# Shaping a minibinder for ATP synthase subunit delta

The target is ATP synthase subunit delta from Eubacteriales, possibly a single domain of it: MKTQTSKSQIYCPMAAIRYARVLYEVGVPKEAVQKTREIFEEVPQLHEIFANPTIELQKKMNVVDRVFPKEIRNFLKVACRYQRMNLIEDIFTAYDRYCDEQNQVLNAVLTCIQPPTEEQKKGMEAFLCKKYGAKSAKIEVRQDKALLGGFILRVGSDEYDWSMKGRLNRLEQRLTWR

The starting binder has 78 residues: GDEEALRRILREVRKNPGNLIDYVLEALIITVQAPNRFKDAGPGYSREAMRAYIKKLSDLYNEIVALVKEVEKELASQ

Predicted structure:
């Protein structure tokens, strides 16, 4: 029995989502995207320079040409021009989600008291892949101490609530349904 | 190497303070490119060793930024 679902909240500004889709659709090689991500992770000061509005745009463009793979330079220059480099981490997060959607990777959120064993996790992945026709599933595990027992599995707008709280709610609904 | 290049920039800031942001940007570029040179030195790169190397260069970069800010204040007071 499905209950009304709430999506896992992944905070990404709409601008970051739009840039991430462009990054994917332009066809920048995934290795160039990964290299760029690593550069920002390893030298966080780089983000500060691009976010600084007092630095002349052409100087920022020159930095892009000197440090990033050639395949992503035009994308990064557009982000610089429109002052969106402050969103670069959100863009990469949204890019991962968009890639998963395009590659038929199902994303699910498991709410539980105790993390599942690897065998349980593999079983849930197989269930989801079969149920939804996906090639693979990624399960994000969240622990919720307020859960009385069991687990809740959310996929998109669908929710599979096998928690004790869910069982009690369903019983309550039956007793009061009118 | 990379450390020596950053120390050269550190010495030049006060000698030639005409375009201070360029020192910061060049120091940043050296720091950002260092992981590539580290990885190119051998197939068995260690993530821990690379992080330590980047940390060392980042500290020098921060010193350059601090010096640039100090010189900017001195020039503004003239």
């Amino acid at each position: 029995m499905k209950t009304q679902t709430s999506k896992s909240q992944i905070y990404c500004p709409m601008a970051a989502i739009r840039y991430a889709r462009v990054l994917y659709e332009v066809g920048v090689p995934k290795e160039a995207v990964q290299k760029t991500r690593e550069i920002f992770e390893e030298v966080p000061q780089l983000h500060e320079i691009f976010a600084n509005p007092t630095i002349e745009l052409q100087k920022k463009m020159n930095v892009v040409d000197r440090v990033f793979p050639k395949e992503i330079r035009n994308f990064l220059k557009v982000a610089c021009r429109y002052q969106r480099m402050n969103l670069i981490e959100d863009i990469f997060t949204a890019y991962d989600r968009y890639c998963d959607e395009q590659n038929q990777v199902l994303n699910a959120v498991l709410t539980c008291i105790q993390p599942p064993t690897e065998e349980q996790k593999k079983g849930m992945e197989a269930f989801l892949c079969k149920k939804y026709g996906a090639k693979s599933a990624k399960i994000e595990v969240r622990q919720d101490k307020a859960l009385l027992g069991g687990f809740i599995l959310r996929v998109g707008s669908d929710e599979y609530d096998w928690s004790m709280k869910g069982r009690l709610n369903r019983l309550e609904q039956r007793l009061t349904w009118r | 190497g990379d450390e020596e290049a950053l120390r050269r920039i550190l010495r030049e800031v006060r000698k030639n303070p005409g375009n201070l942001i360029d020192y910061v940007l060049e120091a940043l570029i050296i720091t950002v490119q260092a992981p590539n040179r580290f990885k190119d030195a051998g197939p068995g790169y260690s993530r821990e060793a690379m992080r330590a190397y980047i940390k060392k260069l980042s500290d020098l970069y921060n010193e350059i930024v601090a010096l640039v800010k100090e010189v900017e204040k001195e020039l503004a007071s003239q």

The site is a mostly helical surface where the target's hydrophobic Val43, Leu46, Ile49, Val63 and Val67 lie among polar residues such as Glu42, Gln45, Lys59 and Arg66. The starting binder meets it mainly with helix 2. Every structure and outcome here comes from computation, and none has been measured.

Each design makes one swap in the binder and is compared with the running best, which is initially the starting sequence.

## Helix 2 and its polar contacts

Q: The binder's Gln33 hydrogen-bonds to the backbone of target Arg66. How does Gln33Glu fare?

A: It is inferior by the score, and the complex cannot be modelled with confidence. Glutamine's amide can donate a hydrogen bond to a backbone carbonyl. Charged glutamate has nearly the same shape but cannot donate, which may explain the loss.

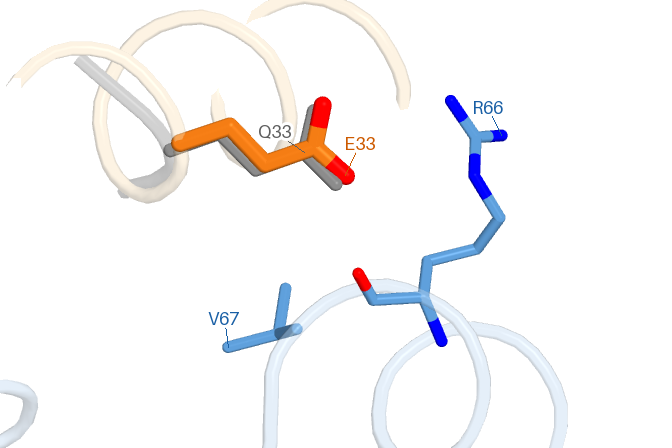
Gln33Glu near target Arg66 and Val67, with the old side chain in gray, the new one in orange and target residues in blue. Only one of the repeated predictions is pictured each time, with dashes for its possible hydrogen bonds; the description keeps to bonds found in a majority of the models.

Q: Leu28 rests against the target's Gln45, Leu46 and Ile49. What does Leu28Ala do?

A: The design is far inferior by the score. No reliable binding arrangement emerges, probably because alanine's lone methyl group leaves much of this hydrophobic patch uncovered.

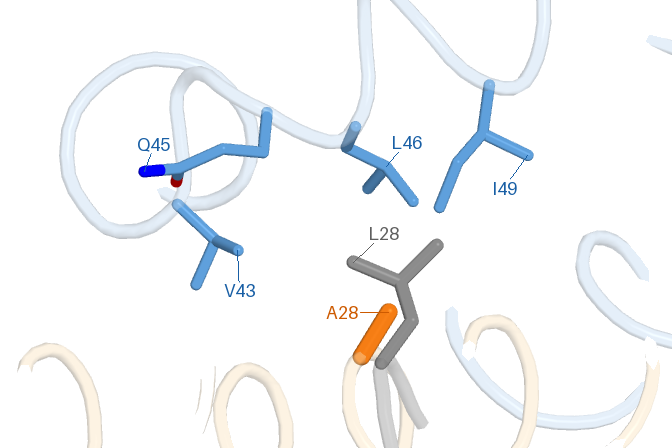
Leu28Ala with target Val43, Gln45, Leu46 and Ile49.

Q: Lys39, farther along helix 2, makes no consistent contact with the target. What comes of Lys39Arg?

A: This design is superior by the score and becomes the running best. Arg39 forms a salt bridge with target Glu38, while binder Asn36 loses its hydrogen bond to target Lys35. Arginine's longer reach and broad guanidinium group probably engage the carboxylate more readily than lysine does.

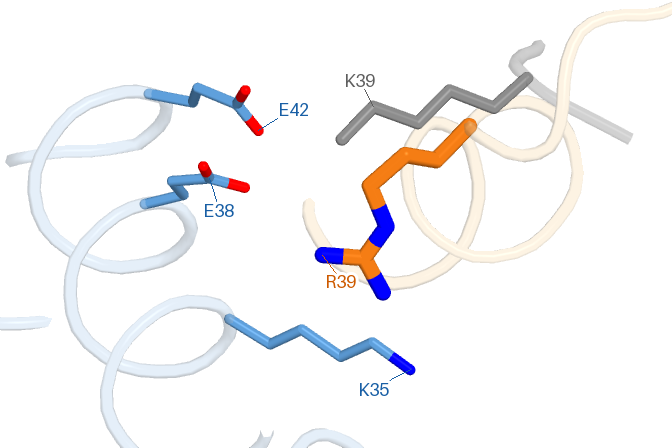
Lys39Arg with target Lys35, Glu38 and Glu42.

## Where helices 2 and 3 meet the target

Q: Met50, on helix 3, only grazes target Glu42. How does Met50Leu compare?

A: By the score it is inferior. Leucine brushes Glu42 just as lightly, so the contacts offer no explanation for the difference.

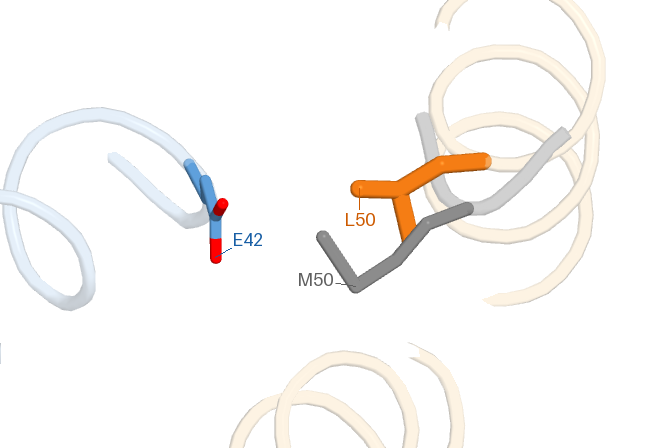
Met50Leu beside target Glu42.

Q: Gln33 still hydrogen-bonds to the backbone of target Arg66. What happens with Gln33Ala?

A: The result is inferior by the score. Ala33 makes no lasting contact, and binder Ile29 loses touch with target Val67. Since alanine is uncharged, the missing hydrogen-bond donor is a likelier common cause than glutamate's charge for the two losses at this position.

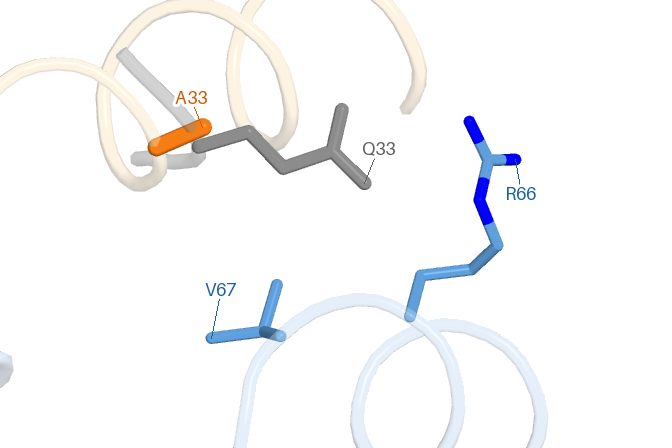
Gln33Ala near target Arg66 and Val67.

Q: Ile54, on helix 3, leans against target Glu42. What is the effect of Ile54Ala?

A: The score is about level, and the running best stays. Ala54 makes no regular contact with the target, while binder Ser58 gains a hydrogen bond to target Gln45. Either the isoleucine contributes little or the new bond offsets its loss.

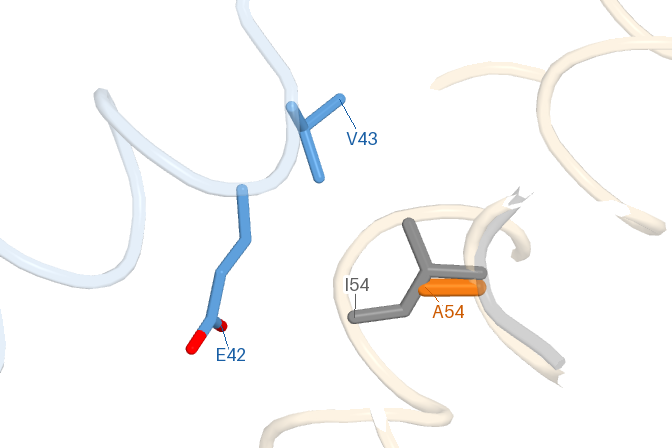
Ile54Ala near target Glu42 and Val43.

Q: Val32 sits against the target's Val43, Leu46 and Val67. How does Val32Ile turn out?

A: It proves inferior by the score. Ile32 keeps all those neighbors and also reaches target Ile39, so extra contact is no guarantee of improvement. The added carbon may crowd a tight space between the helices.

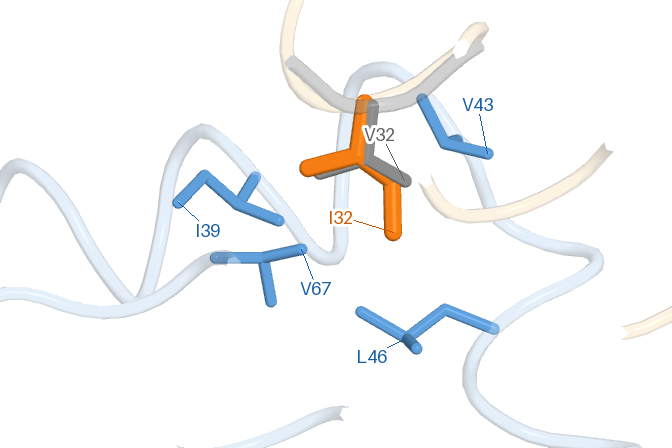
Val32Ile among target Ile39, Val43, Leu46 and Val67.

Q: Arg39 forms a salt bridge with target Glu38. What follows from Arg39Val?

A: This design is inferior by the score, so arginine stays. Val39 has no dependable partner on the target, and a new salt bridge from binder Arg51 to target Glu42 does not make up the difference. Taken with the lysine comparison, this suggests that position 39 benefits from both positive charge and reach.

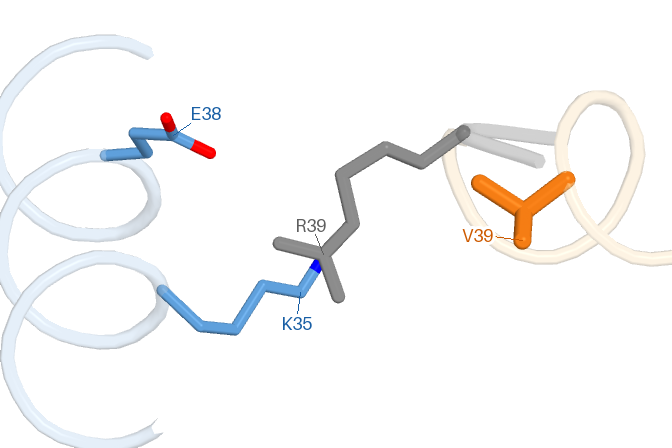
Arg39Val near target Lys35 and Glu38.

## The hydrophobic face and its borders

Q: Leu28 lies against the target's Gln45, Leu46 and Ile49. Where does Leu28Ile land?

A: It is far superior by the score and takes over as the running best, with Arg39 carried along. Ile28 touches the same target residues, and binder Leu25 gains a contact with target Ile55. Isoleucine keeps the bulk that alanine lacks but branches nearer the backbone than leucine, which may seat the helix more snugly.

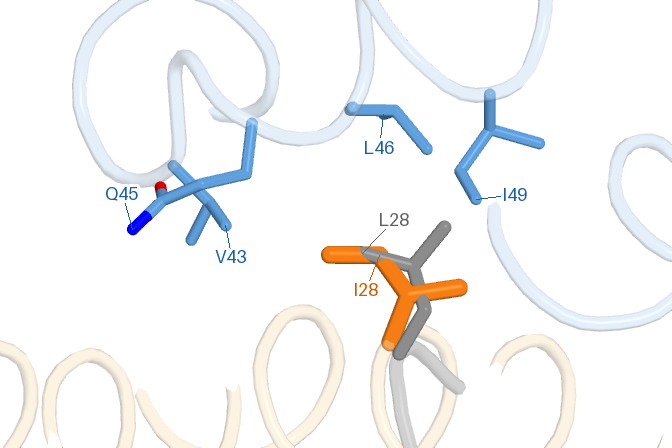
Leu28Ile with target Val43, Gln45, Leu46 and Ile49.

Q: Thr31 touches target Val43. What does Thr31Val change?

A: By the score, the two designs are roughly equal, and threonine is kept. Val31 also touches Val43. Elsewhere, binder Asn36 regains its hydrogen bond to target Lys35, and binder Glu26 loses its salt bridge with target Arg66. Valine and threonine are similar in shape, so the hydroxyl appears to matter little.

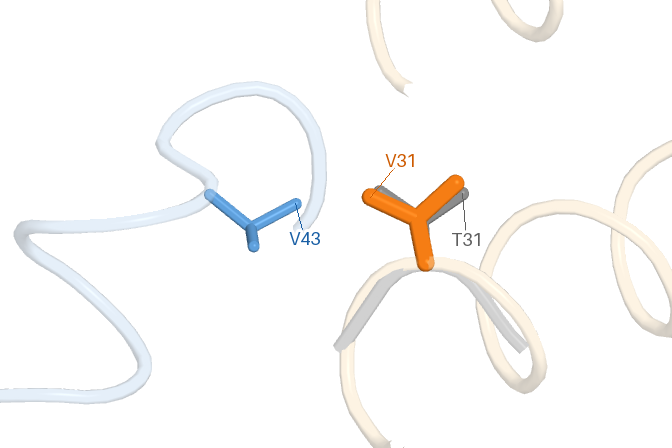
Thr31Val beside target Val43.

Q: Ile54 remains in contact with target Glu42. How does Ile54Val do?

A: It is comparable by the score and is not adopted. Val54 only skims the target's Glu42 and Val43. With alanine also tolerated, this position seems to depend little on side-chain bulk.

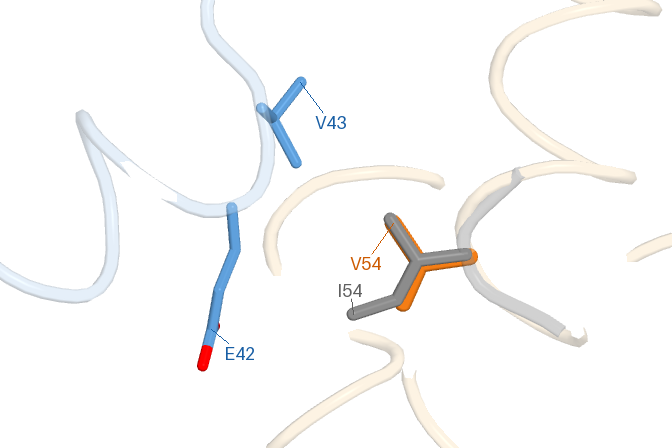
Ile54Val near target Glu42 and Val43.

Q: Leu25 nestles against the target's Ile49, Ile55 and Lys59. What results from Leu25Arg?

A: The design comes out far inferior by the score, and the prediction finds no convincing placement for the binder. Arginine would put a positive charge against two isoleucines and close to a lysine, likely combining poor hydrophobic packing with repulsion.

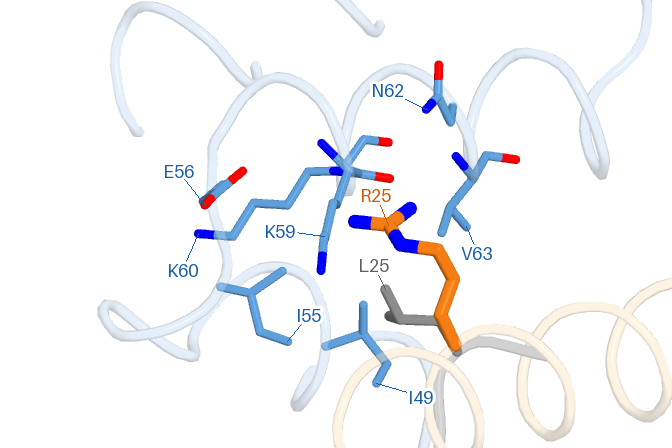
Leu25Arg, laid onto the earlier design's pose, with target residues including Ile49, Ile55 and Lys59.

Q: In the current running best, Gln33 retains its hydrogen bond to the backbone of target Arg66. How does Gln33Met compare?

A: It is far inferior by the score. The modelled complex is too uncertain for its contacts to be read. Methionine is about as long as glutamine but, like glutamate and alanine, has no side-chain donor, which again points to the amide as the useful feature.

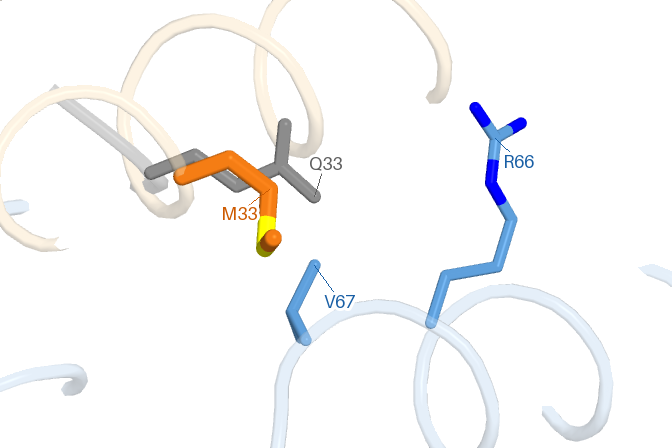
Gln33Met near target Arg66 and Val67.

Q: Val32 now contacts the target's Ile39, Val43, Leu46 and Val67. What does Val32Ala bring?

A: Superior by the score, it becomes the running best and keeps Ile28 and Arg39. Ala32 still touches Val43, Leu46 and Val67, while binder Pro35 takes over the contact with target Ile39. Binder Asn36 gains a hydrogen bond to the backbone of target Val67, and binder Asp40 gains a salt bridge with target Lys35. Binder Arg39 loses a salt bridge that it has with target Glu42 in the preceding running best.

A smaller side chain may let this end of helix 2 settle closer to the target, which also fits the poorer result with isoleucine.

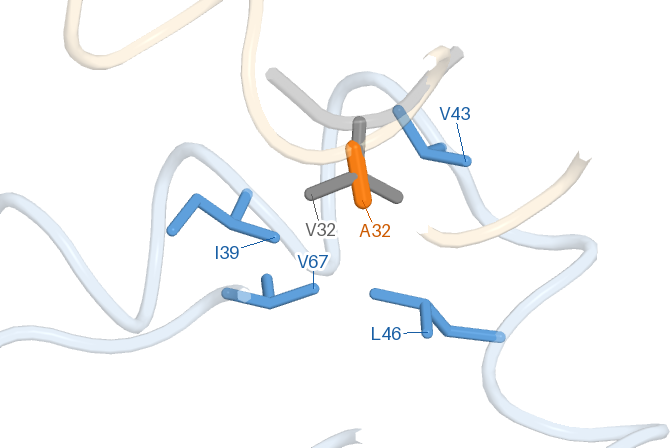
Val32Ala among target Ile39, Val43, Leu46 and Val67.

## The binder's periphery

Q: Lys73, near the end of helix 3, has no persistent contact with the target. What happens with Lys73Ala?

A: By the score, this design is far inferior. Ala73 makes no lasting contact either, yet the binder sits differently on the target, and its Asn36 loses the hydrogen bond to the backbone of target Val67. Contacts at position 73 do not explain this, so any effect is presumably indirect.

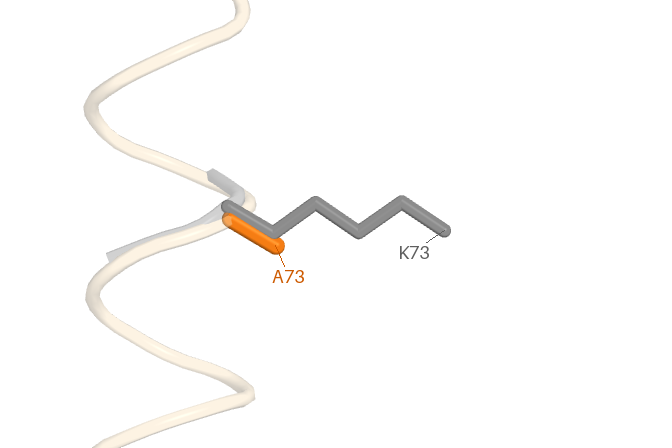
Lys73Ala, with the old binder laid onto the new pose and no target residue close enough to draw.

Q: Thr31 still rests against target Val43. How does Thr31Tyr fare?

A: The score is essentially unchanged, so the running best stands. Tyr31 touches the target's Val43 and Gln45, and hydrogen-bonds to Gln45 and to the backbone of target Glu42. Nearby, binder Pro35 trades target Ile39 for Glu42, and binder Asn36 gives up its bond to the Val67 backbone for a contact with target Lys35. Binder Met50 loses contact with target Glu38. The gains and losses may simply cancel.

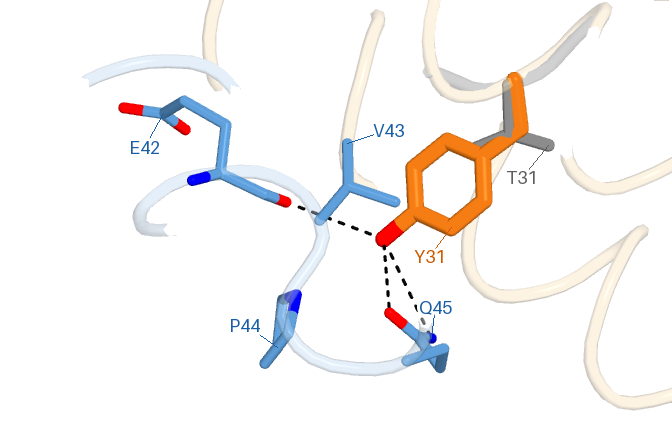
Thr31Tyr with target Glu42, Val43, Pro44 and Gln45.

## The complex as a whole

The best design overall combines Lys39Arg, Leu28Ile and Val32Ala. It is far superior to the start by the score, and its interface is predicted with confidence.

Its sequence is: GDEEALRRILREVRKNPGNLIDYVLEAIIITAQAPNRFRDAGPGYSREAMRAYIKKLSDLYNEIVALVKEVEKELASQ

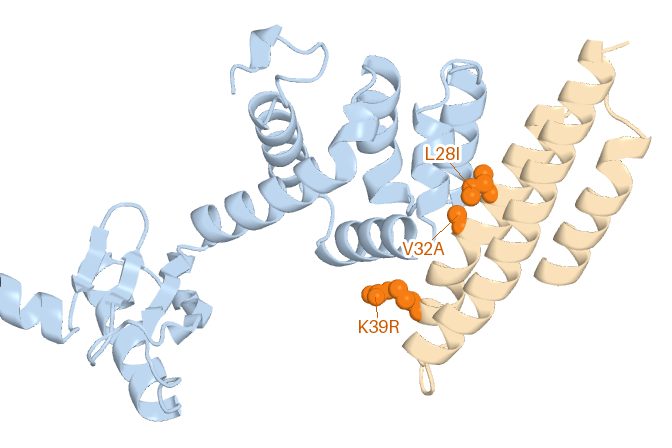
The whole final complex, with the target in pale blue, the binder in pale orange and the side chains that differ from the start as orange spheres.

## What this target wants from a binder

The predictions favor a helix that covers the target's hydrophobic patch with carefully sized side chains. Binder position 25 suits leucine, facing target Ile49, Ile55 and Lys59. Position 28 needs hydrophobic bulk against target Leu46 and Ile49, with isoleucine much preferred to leucine. Position 32 does best with a small residue, alanine, against target Val43, Leu46 and Val67. Binder Ile21 and Ile29 extend this face in the model, though neither is varied here.

Around that core, the predictions favor glutamine at binder position 33, bonded to the backbone of target Arg66, and arginine at 39, paired with target Glu38. Untested salt bridges line the rim: binder Asp22, Glu26 and Asp40 meet target Lys59, Arg66 and Lys35, respectively, and binder Arg47 and Arg51 meet target Glu42. Binder positions 31 and 54 tolerate the alternatives tried.

The predictions argue against arginine at binder position 25, alanine at 28, added bulk at 32, loss of the amide at 33 and valine at 39. They also favor keeping the binder's Met50 and Lys73, for reasons the contacts do not reveal.